Editing a nanobody against V-type ATP synthase subunit F

The target was subunit F of a V-type ATP synthase from the Patescibacteria group, possibly a single domain of it: MAEYKIAIIGPEKVVSGFRALDVKPFFVETGGDALEILKTIKKNLATNKEEGEQFAVVLIIERILQEIDPDELAKVSSGALPAVVALPGIEGSSGAGVAKLKALAERAIGSDILG

The starting binder was a 120-residue nanobody: EVQLVESGGGLVQPGGSLRLSCAASGFTSGPTLYAWFRQAPGKEREFVAESWRGAPIDYGASVVGRFTMSRDDSKNTVYLQMNSLRAEDTAVYYCAAIGTTEGGDDDEYWGQGTLVTVSS

In silico complex, binder last:
Amino acid sequence: MAEYKIAIIGPEKVVSGFRALDVKPFFVETGGDALEILKTIKKNLATNKEEGEQFAVVLIIERILQEIDPDELAKVSSGALPAVVALPGIEGSSGAGVAKLKALAERAIGSDILG
Amino acid sequence: EVQLVESGGGLVQPGGSLRLSCAASGFTSGPTLYAWFRQAPGKEREFVAESWRGAPIDYGASVVGRFTMSRDDSKNTVYLQMNSLRAEDTAVYYCAAIGTTEGGDDDEYWGQGTLVTVSS
Repeated sequence: MAEYKIAIIGPEKVVSGFRALDVKPFFVETGGDALEILKTIKKNLATNKEEGEQFAVVLIIERILQEIDPDELAKVSSGALPAVVALPGIEGSSGAGVAKLKALAERAIGSDILG
Repeated sequence: EVQLVESGGGLVQPGGSLRLSCAASGFTSGPTLYAWFRQAPGKEREFVAESWRGAPIDYGASVVGRFTMSRDDSKNTVYLQMNSLRAEDTAVYYCAAIGTTEGGDDDEYWGQGTLVTVSS
């Protein structure tokens, strides 16, 4: 049975700590590397596999996201999944950061469910 | 023109070791995701291990602690070191990858498999 997970993409120093929140980290330094990961996540979802990890929500550090060509980003963000959510490039995440992460993930999943 | 070619399968006694290799070609950049799967006769395909570029490697519960996956992106090659082999590890082992080809779109590819037989 496939289980949907949350991914976070960004520099190791920023994203490594999210491992404790059951969020899979992808360590990248550039938008190009991030885009390759996003394309693969999108493709993996499209194959409808029952094995391996599938990511419904992808959190990405804003500075990295800004390096991605808007047309390429639109392709990987099309449709219902994955939901790509930018996070501020705030180092030193705290308990407040955890709550913000959860709130952002909930909003991204239900972007059209307000009210 | 994309090819994934597994090698290293064979006959081995219980408790023994084998190292599988999978060489990938035809991608414009190296695959982002490699995975190993296996299928024993009469059974469903089983996840063995996967490696996303830039992320920790994940293993199936039946092989964790005994199998070690590694990748060499400079050679577009992935390896599976299988230790402490048991009869239930007998299967055809498949390499799979997702990556970009000349068309610019990502796609999923599978090798033809390599047979591993664990028997005394």

The site comprised a helical stretch of the target from E36 to T47, the strand from K24 to F27, and a loop carrying K49, E51, G52, E53 and F55. All complexes were modeled and all binding outcomes predicted from them, so nothing here was measured.

Numbering is sequential along each chain, with no antibody scheme, and residues belong to the binder unless identified as the target's. Each trial edited the incumbent, the best design up to that point.

Trial 1. R53E and A55E changed CDR2, and D107N and E108D changed CDR3. R53 had grazed the target and A55 had rested on target F26, while D107 and E108 formed salt bridges with target K43 and K49. Computed binding went down sharply, and no reliable pose emerged. Added negative charge near an already acidic helix face may have contributed.

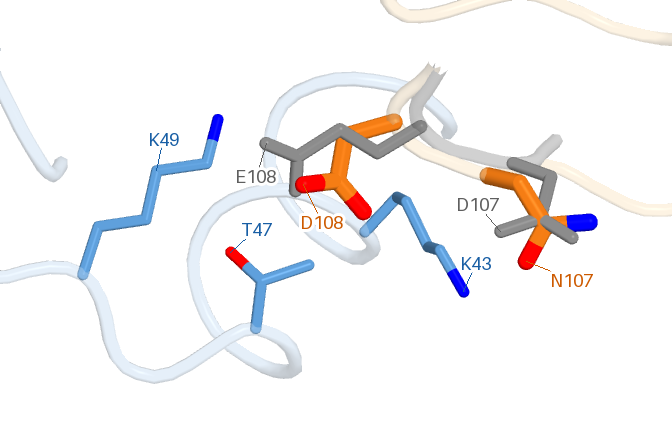
E108D and D107N on the incumbent's pose near target K43, T47 and K49, with old side chains gray, new ones orange and target residues blue. Only one of the repeated predictions is pictured each time, with dashes for its possible hydrogen bonds; a bond that most other predictions lack is treated as absent in the text.

Trial 2. The edits were T32A, A55P and D106N. T32 and D106 had both hydrogen-bonded to target T40, and A55 had lain against target F26. A large drop in computed binding followed, with the placement uncertain. Alanine gave up a hydroxyl and some packing surface, and proline may have strained CDR2.

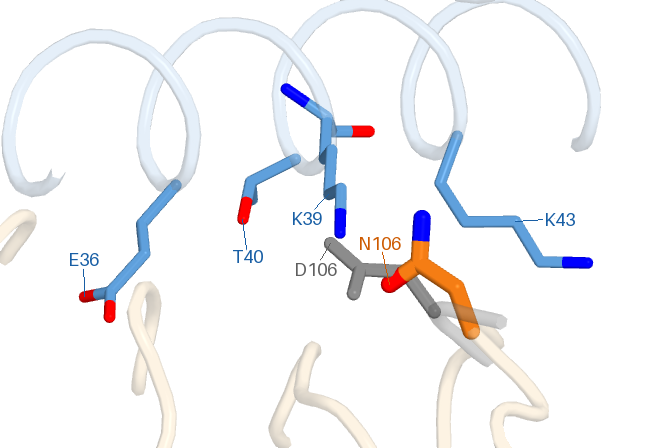
D106N on the incumbent's pose, with target E36, K39, T40 and K43.

Trial 3. E50K, W52L, G54L and P56K all fell in CDR2. E50 had sat near the like charge of target E53, and W52 had touched target K24, F26, T40, I41 and F55. The backbones of G54 and P56 bonded to target F27 and K24, respectively. Computed binding went far down, leaving no dependable complex. Leucine probably could not fill the space of the tryptophan ring.

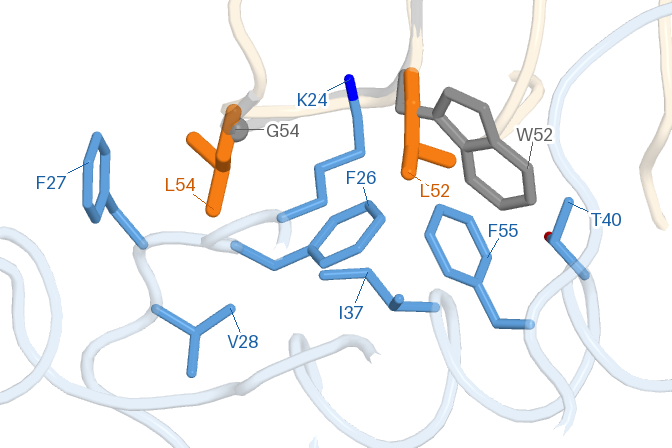
W52L and G54L on the incumbent's pose, among target residues including F26, F27, T40 and F55.

Trial 4. T32S, A55V, G104N and D106P came together. T32 had packed against target I37 and T40, A55 against target F26, and D106 against target K39 and K43, while G104 only brushed target K39. Computed binding went down. With no trustworthy pose, the cause stayed unclear.

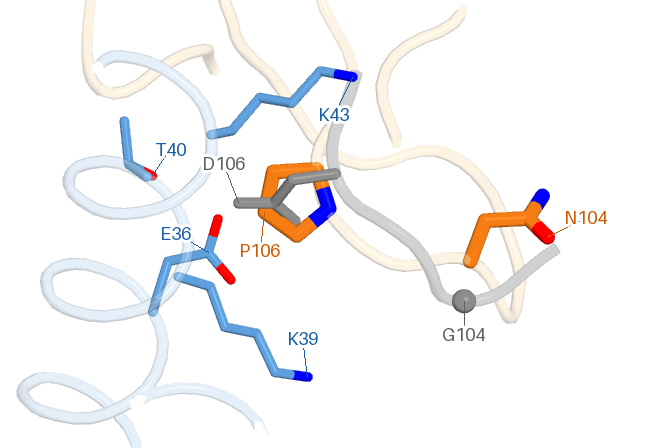
D106P and G104N beside target E36, K39, T40 and K43.

Trial 5. This trial made T32V, A55G and T100I. T32 had donated or accepted a hydrogen bond at target T40, A55 had leaned on target F26, and T100 had no stable contact. Computed binding went up greatly, and all three edits entered the incumbent. V32 packed against target E36, I37 and T40, I100 reached target E36, and G55 barely met the strand. S29 gained a hydrogen bond to target E36, while W52 and P56 lost their hold on target K24. More nonpolar surface against the helix plausibly helped, although no edit was tested alone.

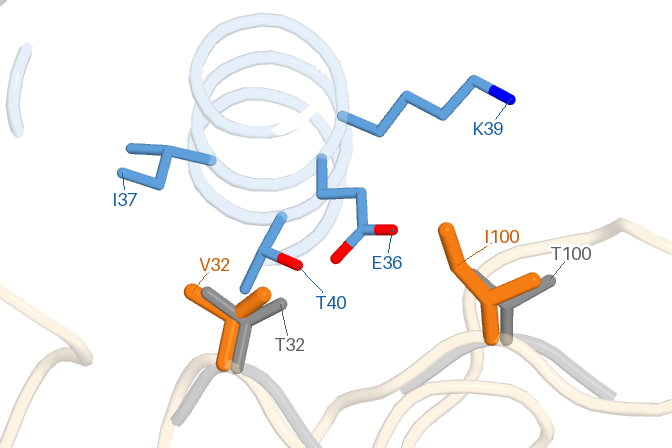
T32V and T100I with target E36, I37, K39 and T40.

Trial 6. W52I and G54L were combined with G104P and D107P. W52 had spanned target helix and strand, G54 had paired with the target F27 backbone, G104 had skimmed target K39, and D107 had bridged to target K43. Computed binding went down steeply, without a credible pose. Either the missing ring or two new prolines in CDR3 could explain this.

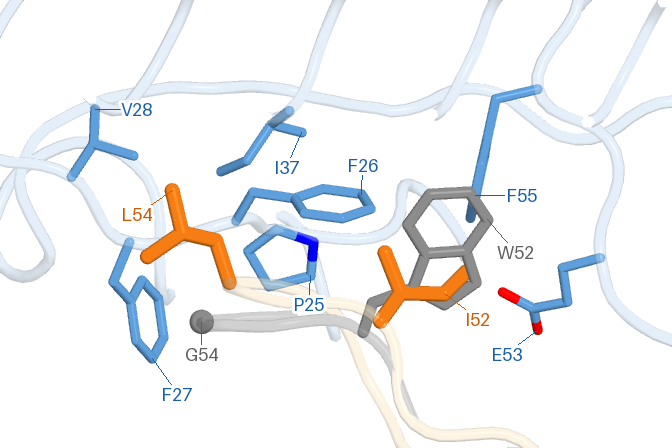
W52I and G54L on the incumbent's pose, near target residues including F26, F27, I37 and F55.

Trial 7. The edits were I57T, T101V, G104D and E108D. I57 and T101 had no lasting contacts, G104 lay at the edge of target K39, and E108 formed a salt bridge with target K49. Computed binding went up, making this the incumbent. D108 traded the bridge for packing against target T47, V101 grazed target K43, and T57 and D104 made no steady contact. The G99 backbone bonded to target K43 and I100 reached target K39, while D106 lost its hydrogen bonds to target T40. CDR3 seemed to have settled differently along the helix.

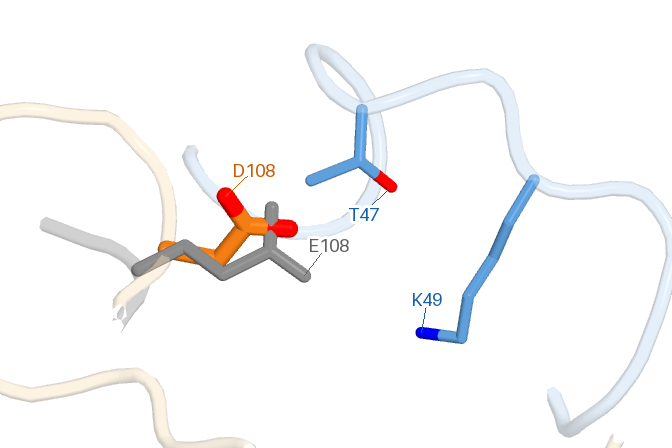
E108D with target T47 and K49.

Trial 8. G54L, G99L and D108Y enlarged three residues. The two glycines had made backbone hydrogen bonds to target F27 and K43, respectively, and D108 had rested on target T47. The result was a large fall in computed binding. L54 kept its bond and added packing on target V28 and D33, and Y108 bonded to target K49. However, L99 lost its bond, and the CDR1 residues S29, V32 and L33 lost contact with target E36, I37 and N44, respectively. The added bulk may have displaced the binder from the helix.

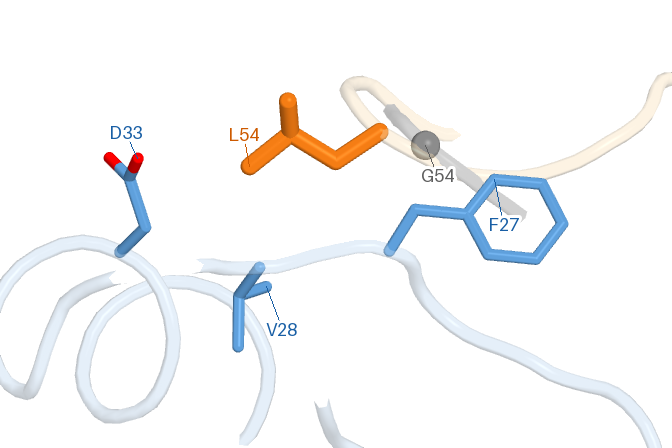
G54L with target F27, V28 and D33.

Trial 9. V32I, G55S and G99D were tried next. V32 had covered target E36, I37 and T40, G55 had hardly touched the strand, and G99 had bonded to target K43. Computed binding went down a long way. S55 gained hydrogen bonds to target K24 and P25, and D99 kept the backbone bond. But I32 no longer reached target I37, and S29 and L33 lost their helix contacts. The new strand contacts apparently did not compensate.

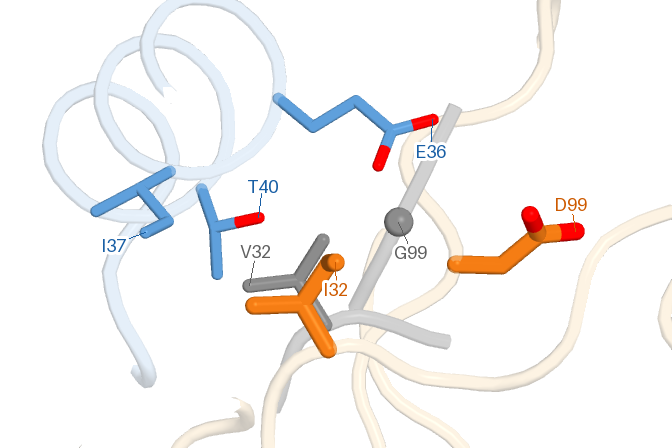
V32I and G99D near target E36, I37 and T40.

Trial 10. G55S and G99D returned with P31L and D108Y. P31 had no regular target contact, G55 skirted the strand, G99 bonded to target K43, and D108 touched target T47. Computed binding went down heavily. L31 found no partner, Y108 bonded to target N44, and S55 repeated its strand bonds. S29 and L33 again left the helix, this time with V32 intact, which cast suspicion on the two shared edits.

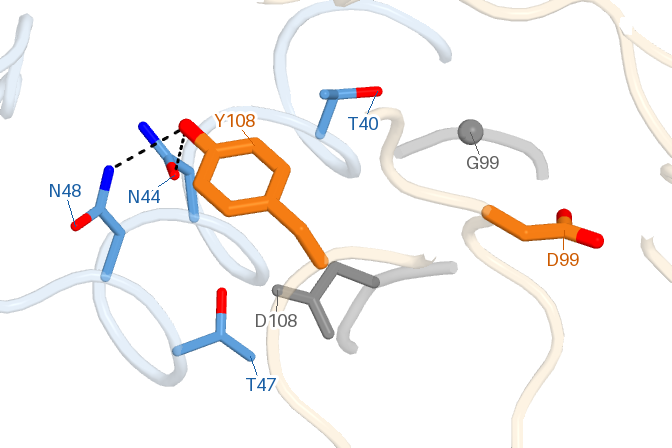
D108Y and G99D with target T40, N44, T47 and N48.

Trial 11. G55K accompanied I98L, D105S and D107F. G55 and D107 had only glancing contacts, whereas I98 packed against target T40, K43 and N44, and D105 formed a salt bridge with target K43. Computed binding went far down, and the pose was unresolved. Removing two acids beside a target lysine may have been costly.

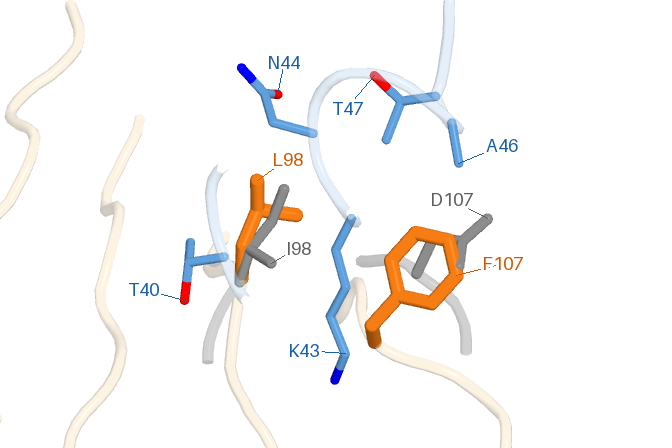
D107F and I98L on the incumbent's pose, with target T40, K43, N44, A46 and T47.

Trial 12. The set was S29K, W52E, G54W and I100Y. S29 and I100 had engaged target E36, W52 had lain among target F26, I41 and F55, and G54 had bonded to target F27. A steep decline in computed binding left no reliable pose. A carboxylate was probably ill suited to the largely nonpolar surroundings of position 52.

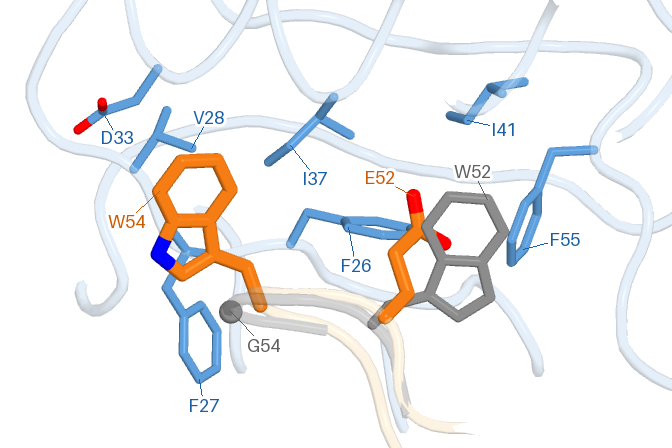
W52E and G54W on the incumbent's pose, near target residues including F26, F27, I41 and F55.

Trial 13. G55L, D58N and I98L were applied. G55 had bordered target P25 and F26, D58 had pressed against the like-charged target E53, and I98 had sat on the helix. Computed binding went down sharply, with no convincing placement. Any relief of charge repulsion was perhaps outweighed by bulk at 55 or altered branching at 98.

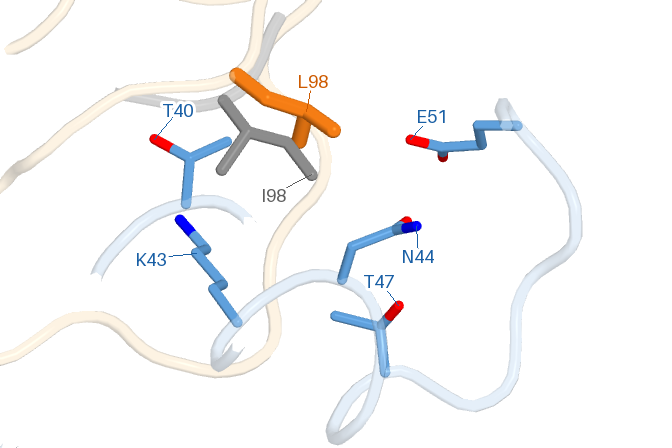
I98L with target T40, K43, N44, T47 and E51.

Trial 14. The edits were V32Y, P56G and D107N. V32 had fitted against target E36, I37 and T40, P56 had packed against target F26, and D107 had grazed the helix. Computed binding went down markedly, and the pose was uncertain. Tyrosine may have been too large, and glycine may have loosened CDR2.

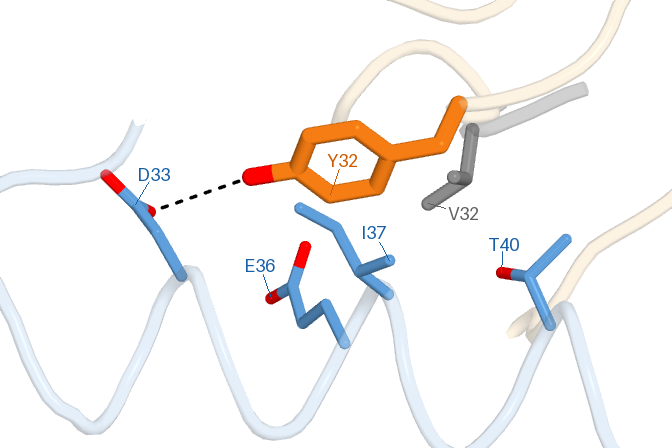
V32Y with target D33, E36, I37 and T40.

Trial 15. G55I, P56A and D58G altered CDR2. G55 had only light strand contact, P56 rested on target F26, and D58 on target E53. The fall in computed binding was large. I55 packed against target K24 and F26, but A56 and G58 made no steady contact, and the backbone bond from G54 to target F27 disappeared. The loop had probably shifted away from its pairing with the strand.

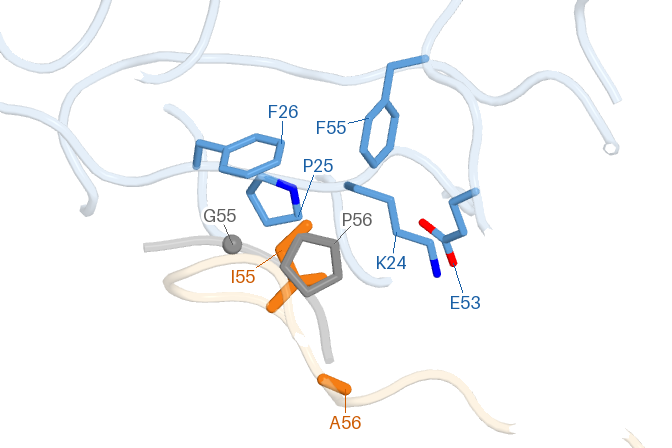
G55I and P56A with target K24, P25, F26, E53 and F55.

Trial 16. W52H and P56F came with D107E. W52 and P56 had shared target F26, while D107 lay loosely by target K43, A46 and T47. Computed binding went down greatly, with no dependable pose. Histidine, though aromatic, was likely too small and polar to stand in for tryptophan.

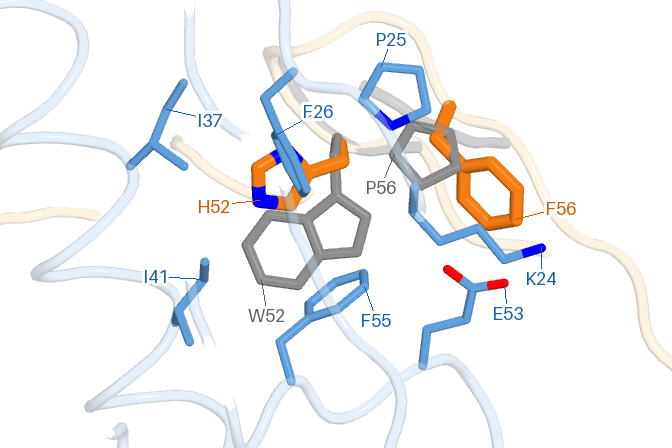
W52H and P56F on the incumbent's pose, near target residues including K24, F26, I41 and F55.

Trial 17. This trial made L33N, G54N and G99V. L33 had packed against target N44, and G54 and G99 had supplied backbone bonds to target F27 and K43. Computed binding went far down, and no firm pose was found. Both loops may have relied on glycine's small size or conformational freedom.

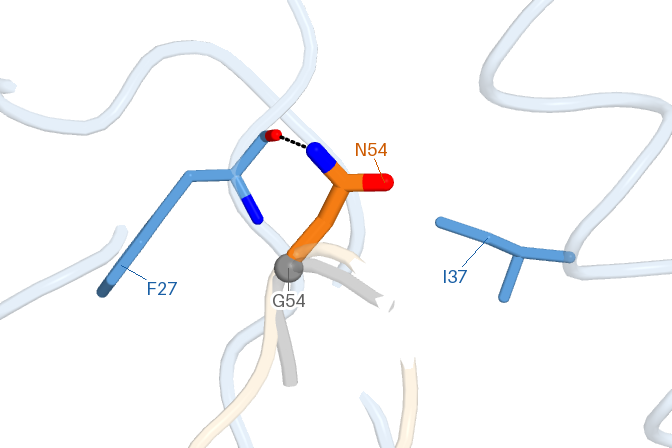
G54N with target F27 and I37.

Trial 18. L33I, R53K, G55D and D58V were combined. L33 had touched target N44, R53 had formed a salt bridge with target E36, G55 had edged the strand, and D58 had met target E53. Computed binding went down severely. Although two swaps were conservative, there was no reliable pose to show which edit mattered.

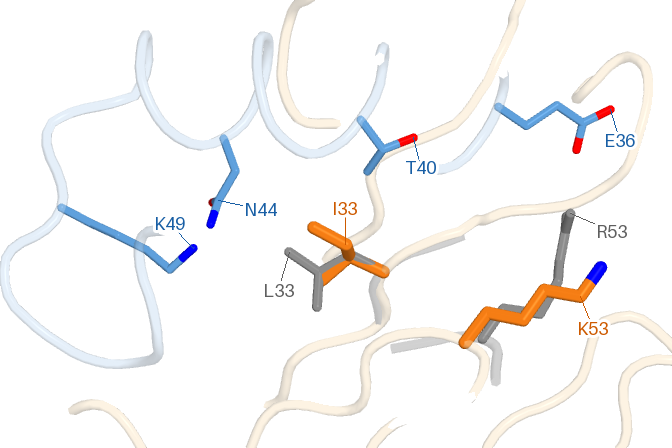
L33I and R53K on the incumbent's pose, with target E36, T40, N44 and K49.

Trial 19. The edits were S29N, W52M and R53Y. S29 and R53 had both engaged target E36, and W52 had packed between helix and strand. Computed binding went down by a wide margin, without a credible pose. Tyrosine could not keep the salt bridge, and flexible methionine probably replaced a broad ring poorly.

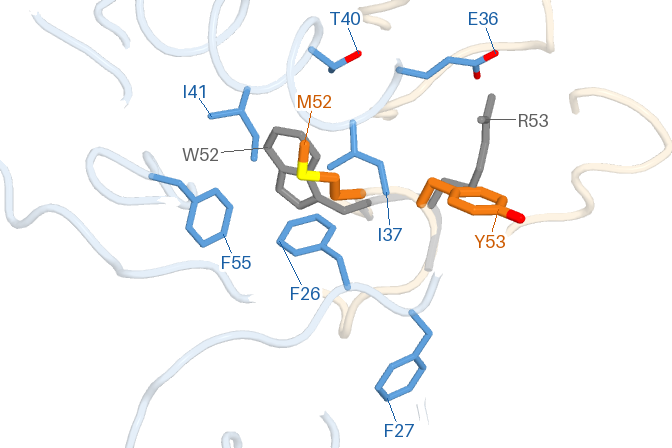
W52M and R53Y on the incumbent's pose, near target residues including F26, E36, I41 and F55.

The best design came from trial 7 and carried T32V, A55G, I57T, T100I, T101V, G104D and E108D. Its predicted binding was far above the start's, with a confidently modeled interface: EVQLVESGGGLVQPGGSLRLSCAASGFTSGPVLYAWFRQAPGKEREFVAESWRGGPTDYGASVVGRFTMSRDDSKNTVYLQMNSLRAEDTAVYYCAAIGIVEGDDDDDYWGQGTLVTVSS

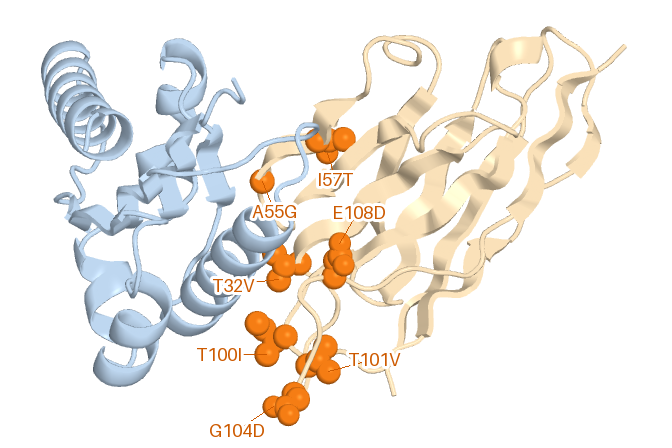
The final complex, with the target pale blue, the binder pale orange and side chains differing from the start as orange spheres.

The predictions favored tryptophan at binder position 52, against target F26, T40, I41, N44 and F55, and medium-sized aliphatic residues along the helix: V32, L33, I98 and I100. Polar partners surrounded this packing, with S29 and R53 at target E36, D105 at target K43, and E50 at target K49. P56 rested on target F26, and the short D108 on target T47. Glycine was favored at 54 and 99, whose backbones bonded to target F27 and K43, and at 55 beside the strand.

Because edits came in groups, these preferences remain inferences. The predictions argued against replacing W52, adding side chains at those three glycines, or enlarging V32, and against gaining peripheral contacts at the cost of CDR1's grip on the helix.